Side-chain replacements in a nanobody designed against a RidA family protein

The starting design is a nanobody (VHH) that rests its CDR1 and CDR3 loops against a helix and neighboring loops of a RidA family protein from Bacteroidota. All structures and outcomes described here are computed, and none comes from a laboratory measurement.

Target sequence: MSDQINYINPEGLFKSPAFSQAVTVQGKGKTIYIGGQNAADAEAKLVGCDDIGKQTEQAMKNIQLILEACGAGFQHLVKMTIFMVDGQDVMKGFEASQKFLGQSKNPPAVSVVKVAALGRPEYLVEIEGIAFLPE

Starting nanobody sequence: QVQLVESGGGLVQAEGSLRLSCLVSGDLGSRYILGWYRQAPGKQREFVARIDGSSNTEYADSVRGRFTISKDNSKKTLYLQMGSLQPEDTAVYYCRLDYLGAYWGQGTQVTVSS

Predicted complex (target, then binder):
Amino acid sequence: MSDQINYINPEGLFKSPAFSQAVTVQGKGKTIYIGGQNAADAEAKLVGCDDIGKQTEQAMKNIQLILEACGAGFQHLVKMTIFMVDGQDVMKGFEASQKFLGQSKNPPAVSVVKVAALGRPEYLVEIEGIAFLPE
Amino acid sequence: QVQLVESGGGLVQAEGSLRLSCLVSGDLGSRYILGWYRQAPGKQREFVARIDGSSNTEYADSVRGRFTISKDNSKKTLYLQMGSLQPEDTAVYYCRLDYLGAYWGQGTQVTVSS
């Protein structure tokens, strides 16, 4: 990581090692906007029927493939938004996502949002993100 | 969902020892802080000890040298070994997790008689 990416956790806000309150990016580099990922494999087949943890794992594997295609890794992820269908155990989904983020020293900014439904009724989770790859 | 369940409290004489346990449901990876807090009657809840996912520890000055925090990842259990107990250690002891949010257990009573 360069000094172009900074993780901001103000004294007046709750501090957790699982996420940053803000991430600032400045200077030259490649900003990567990662489209929403569901638990679908390369053939658009569902992975993890009725299992928020397994679906989150597959969505994160898909994000990993996107990052690698951009020459990046999870350490370059600066923002992650996790949409979960209402009624699902938010903690199980979040736990599954954290397994992929454990190798970077600082976590991205994270939002977790409950929604009524996703693009297909069998999808329980959708994850999008923003990464930054400094020059 | 995360659940925190404390046990191991009880009545003990001064200079005695107790070990508190907190069972932590969930697979948290490495990005968390687990800790013990305590609250005596009529007083504010106060920090006792904390341990992070990398096993770095921190203690309140009032318990340093007498209490040891530890964890067993295979048993998903946080421990507080309390030695040289004094009447002023009497309190309800709470397990706390800092993760997606702050989570508290229900507490376990420790009473130290003189």

Residues are numbered sequentially along each chain, without an antibody numbering scheme. In CDR3, Y99 lies against target A18, M91, F94, E95 and Q98, and its backbone hydrogen-bonds to target S16. Binder D98 and A102 meet target F14, while binder V2, L100 and Y103 gather around target M91. In CDR1, R31 reaches target L101 and S104, D27 forms a salt bridge with target K99, and I33 rests on target P17.

Round 1. Y99F removes the hydroxyl from the CDR3 tyrosine that lies between target A18 and the helix. Computed binding goes up, and this becomes the best design so far. F99 keeps the backbone bond to target S16, gives up E95 and Q98, and adds V90. Binder Y32 now packs on target M91 and F94, although R31 loses some contacts. This largely nonpolar patch probably suits a ring with no hydroxyl to bury.

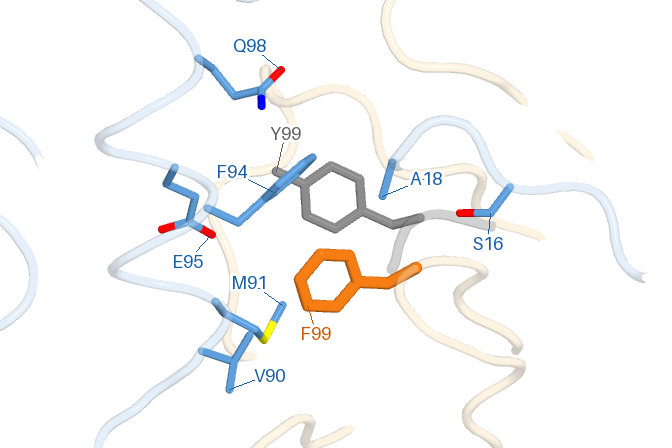
Y99F beside target S16, A18, V90, M91, F94, E95 and Q98, with the old side chain gray, the new one orange and target residues blue. The close-ups each come from a single predicted structure, whose polar contacts are dashed; the text follows the consensus of the predictions, so the two can differ.

Round 2. L28I in CDR1 is paired with S55D in CDR2, at positions with no steady target contact in the best design so far. Computed binding falls sharply, and both are discarded. The variant cannot be placed on the target with confidence, and the contacts offer no explanation.

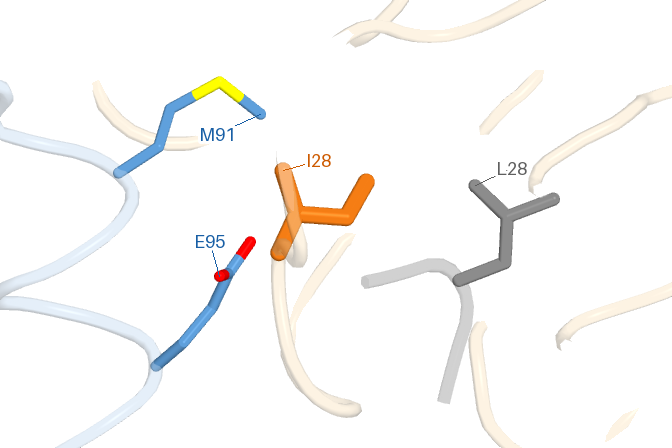
L28I near target M91 and E95, with the variant laid onto the earlier design's pose.

Round 3. R31N shortens the CDR1 arginine that hydrogen-bonds to the backbone of target G102 and S104, while F99M replaces the ring on target A18, V90, M91 and F94. The result is a large drop in computed binding, so neither is kept. N31 bonds to target Q98 and G102 but no longer to S104. M99 loses A18 and V90, and binder Y32 loses contacts with the helix. Shorter reach at 31 and poorer filling at 99 may both contribute.

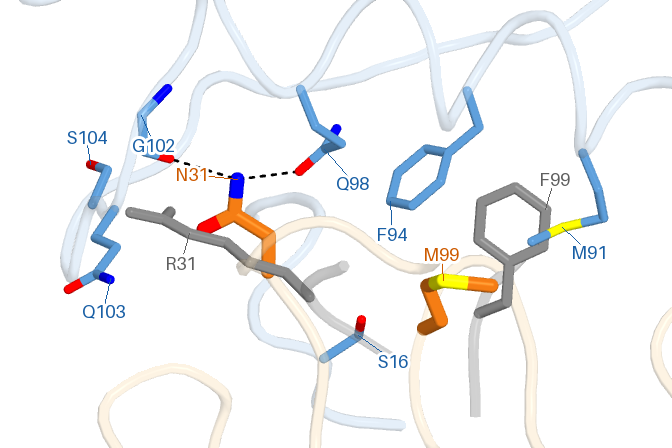
R31N and F99M with target S16, M91, F94, Q98, G102, Q103 and S104.

Round 4. D27W and R31Y put aromatic rings into CDR1, where D27 contacts target E95 and R31 binds target G102 and S104. Computed binding goes down steeply, and the pair is dropped. W27 only grazes target Q98. Y31 lies on target A18, F94 and Q98 without the arginine's hydrogen bonds, and binder Y32 lets go of F94 and E95. The new packing apparently cannot make up for these losses.

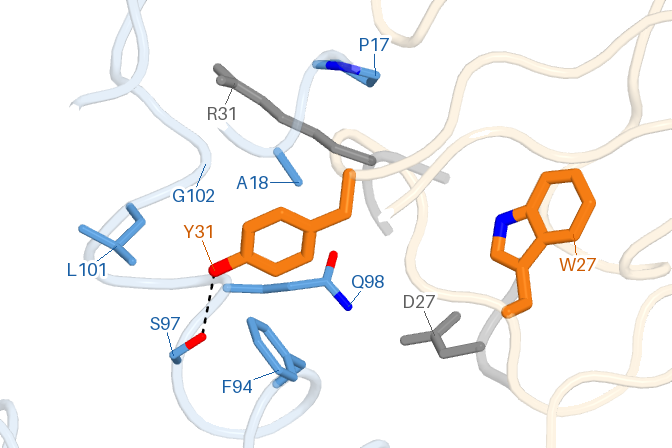
R31Y and D27W with target P17, A18, F94, S97, Q98, L101 and G102.

Round 5. I33G removes the CDR1 side chain that rests on target P17. Computed binding is far lower, and the best design so far stands. No reliable pose emerges. Glycine gives up packing and frees the backbone, but without a pose the cause is uncertain.

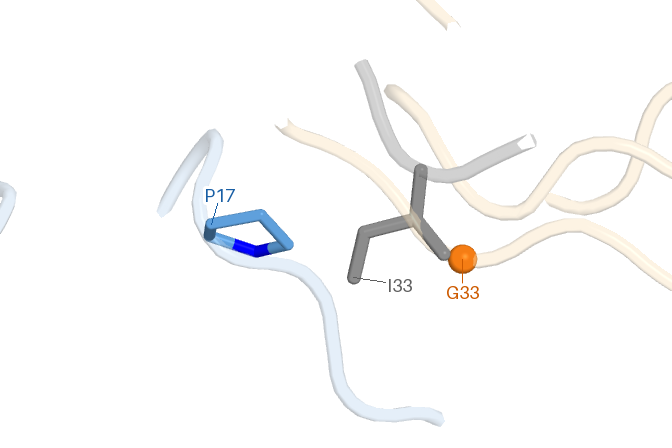
I33G next to target P17.

Round 6. F99V and A102Y alter CDR3, where F99 covers the nonpolar patch and A102 only brushes target F14. Computed binding drops heavily, and both are set aside. The complex has no dependable arrangement. Valine may underfill the patch or tyrosine may crowd the loop, but their effects cannot be separated.

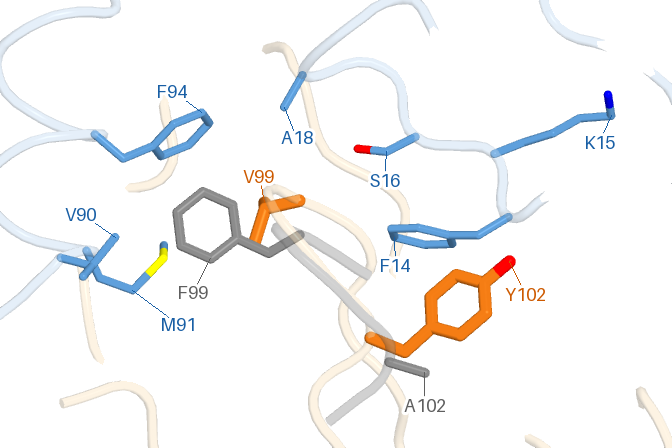
F99V and A102Y with target F14, K15, S16, A18, V90, M91 and F94.

Round 7. R31Q replaces the arginine bonded to target G102 and S104, and L100R replaces the CDR3 leucine on target V112. A large fall in computed binding follows, and neither is retained. The binder's position is again unresolved. Glutamine has less reach than arginine, and a charge beside valine could be costly, so either may be responsible.

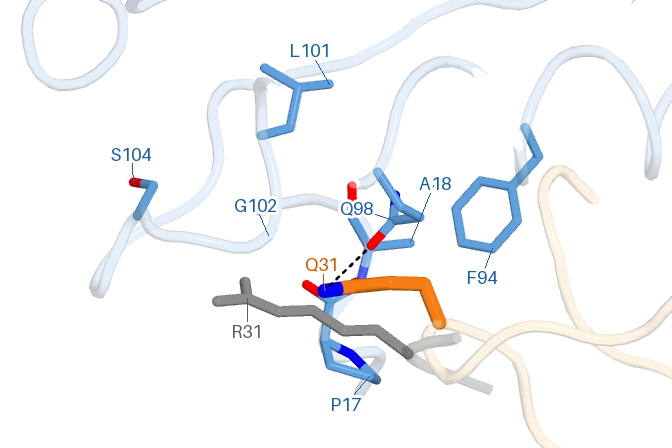
R31Q with target P17, A18, F94, Q98, L101, G102 and S104.

Round 8. S55D is made alone, at a CDR2 serine that does not steadily touch the target. Computed binding is essentially unchanged, and the round 1 design stays. D55 also makes no steady contact. The loss in round 2 therefore seems to involve L28I or the combination.

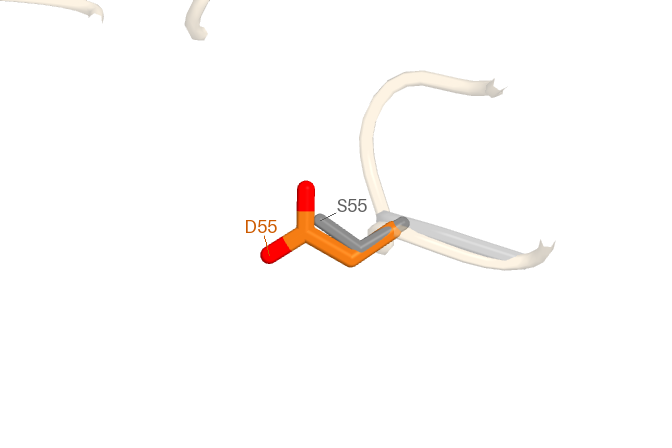
S55D, with no target residue close enough to be drawn.

Round 9. R31H, Y32N and F99L replace three contact residues. R31 binds target G102 and S104, Y32 packs on M91, F94 and E95 and hydrogen-bonds to E95, and F99 covers the adjacent patch. Computed binding goes down, and none is carried forward. The pose shifts, with H31 on target K105, N32 scarcely reaching P17, and L99 on P17, M91 and F94. Losing two aromatic rings plausibly loosens the fit to the helix, though histidine may share the blame.

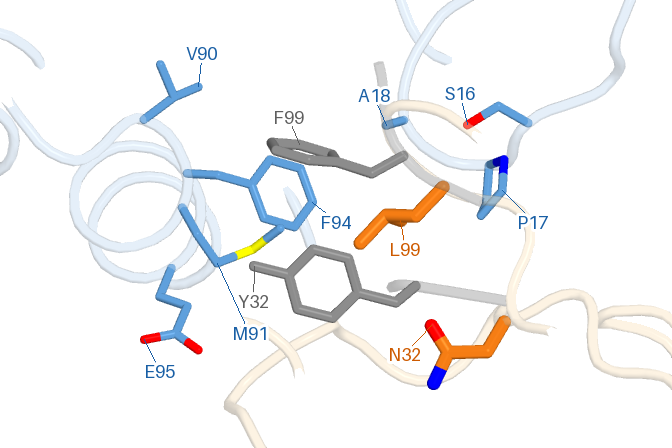
F99L and Y32N with target S16, P17, A18, V90, M91, F94 and E95.

Round 10. N56D changes a CDR2 residue without steady contacts, and F99V shrinks the side chain on target A18, V90, M91 and F94. Computed binding declines, leaving the best design so far in place. D56 stays clear of the target. V99 loses A18 and V90, and binder Y32 loses M91 and F94, although R31 gains contacts. The smaller side chain at 99 is the likelier cause, but it is not tested alone.

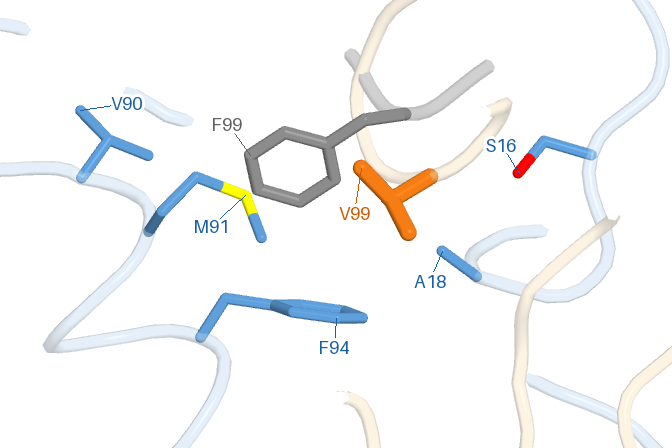
F99V with target S16, A18, V90, M91 and F94.

Round 11. G26I in CDR1 and G101R in CDR3 replace glycines that lightly touch the target, the first at M91 and E95 and the second at F14. Computed binding goes down by a wide margin, and both are rejected. The new side chains remain only in marginal contact, while binder D27 loses its packing on target E95, and Y32 loses F94 and its bond to E95. The added bulk may disturb the loops.

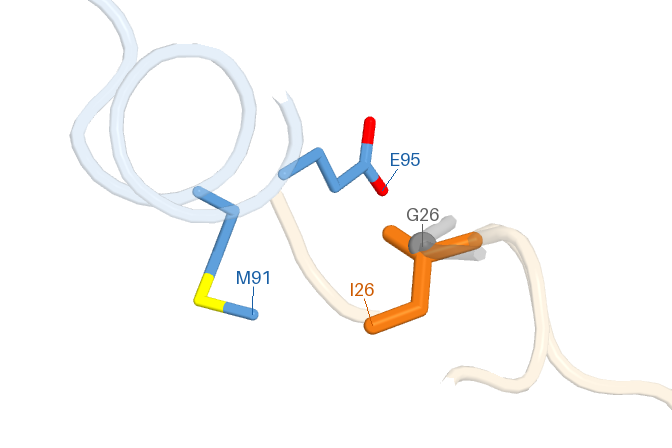
G26I near target M91 and E95.

Round 12. I33G and S55D are combined, removing the side chain on target P17 and adding a charge away from the interface. Computed binding rises, and both enter the best design so far. G33 hardly touches P17, which binder R31 now packs against, and D55 has no steady contact. Since I33G alone lowers computed binding sharply and S55D alone is neutral, the gain appears to need the pair. The contacts do not explain why.

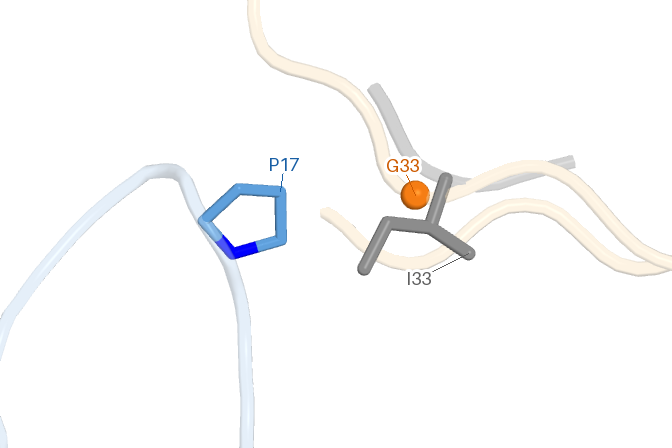
I33G beside target P17.

Round 13. G26T replaces the glycine at the edge of target M91 and E95, and N56S changes a noncontacting CDR2 residue. Computed binding holds about level, so the round 12 design remains. T26 packs on target M91 and hydrogen-bonds to E95, while S56 makes no steady contact. Binder R31, L100 and Y103 gain target F94, F19 and M91 respectively, without evident benefit.

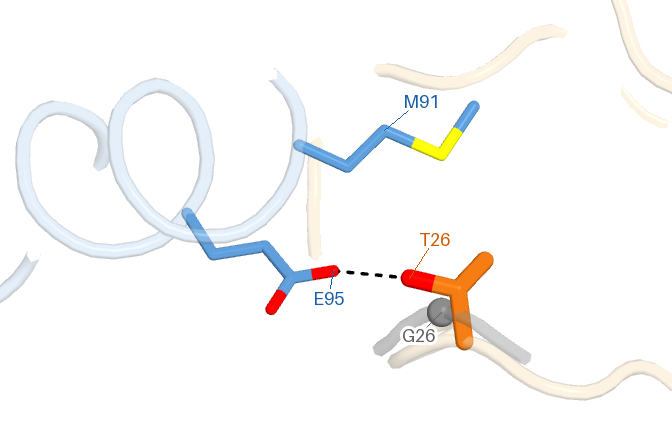
G26T with target M91 and E95.

Round 14. G26T is made alone, on the same glycine near target M91 and E95. There is no appreciable change in computed binding, and it is not adopted. T26 again contacts both residues, and the gains at binder L100 and Y103 recur. An exposed hydrogen bond may do little more than replace one to water.

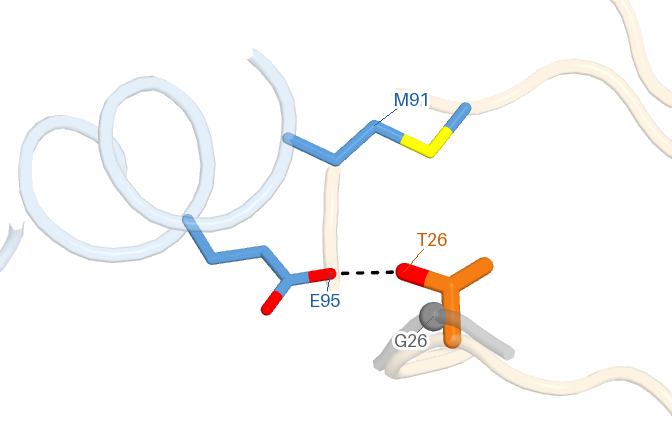
G26T alongside target M91 and E95.

Round 15. G26T, at the glycine bordering target M91 and E95, is joined by L28I in CDR1 and T57P in CDR2, where neither old residue has a steady contact. Computed binding goes up, and all three are kept. T26 hydrogen-bonds to target E95, and binder L100 and Y103 gain target F19 and M91. Binder R31 leaves target P17, and D27 sits close to the like-charged E95. I28 and P57 make no steady contact. Because G26T alone is neutral, they may help by shaping the loops, but neither can be credited individually.

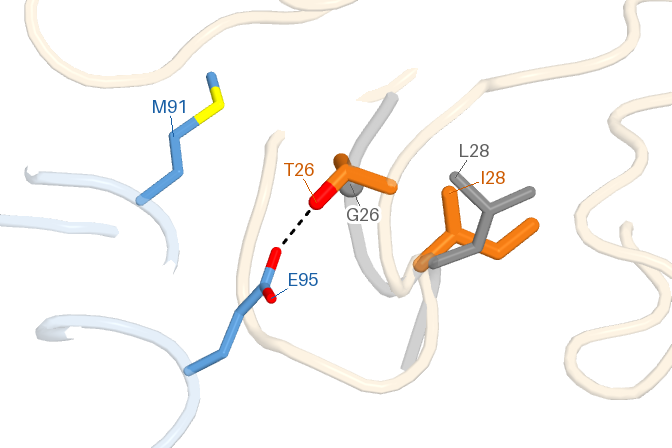
G26T and L28I near target M91 and E95.

The round 15 design is the best overall. It carries G26T, L28I, I33G, S55D, T57P and Y99F, has a confidently modelled interface, and shows far higher computed binding than the start.

Final nanobody sequence: QVQLVESGGGLVQAEGSLRLSCLVSTDIGSRYGLGWYRQAPGKQREFVARIDGSDNPEYADSVRGRFTISKDNSKKTLYLQMGSLQPEDTAVYYCRLDFLGAYWGQGTQVTVSS

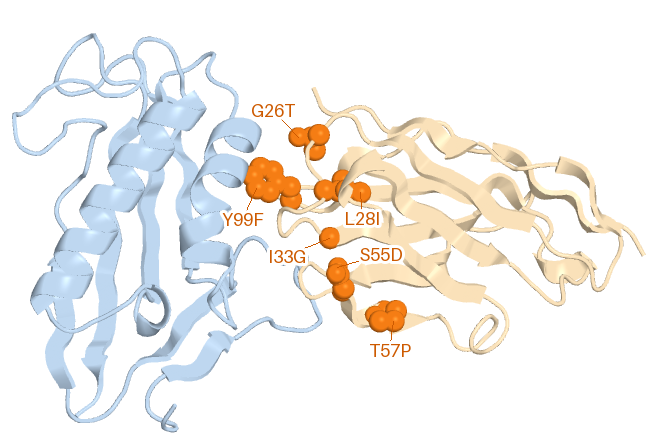
The final complex, with the target pale blue, the binder pale orange and side chains that differ from the start as orange spheres.

For this target, the predictions favor a nonpolar aromatic core with polar contacts at its rim. Phenylalanine at binder position 99 covers target A18, V90, M91 and F94 while its backbone bonds to S16. It outperforms tyrosine, and every variant with methionine, leucine or valine there does worse, though each carries other replacements. Binder Y32 supplies a second ring on the helix and a hydrogen bond to target E95, and L100 provides nonpolar packing on target F19 and V112. At binder position 31, the predictions favor a long arginine reaching the backbone near target S104, although its substitutes are also never tested alone.

Combinations that put bulky side chains at binder positions 26 and 101, or aromatic rings at 27 and 31, are disfavored, as are those that pull Y32 off the helix. Threonine at 26 is tolerated, and glycine at 33 is favored only together with D55. Positions with little or no target contact can thus matter, and are best judged in combination.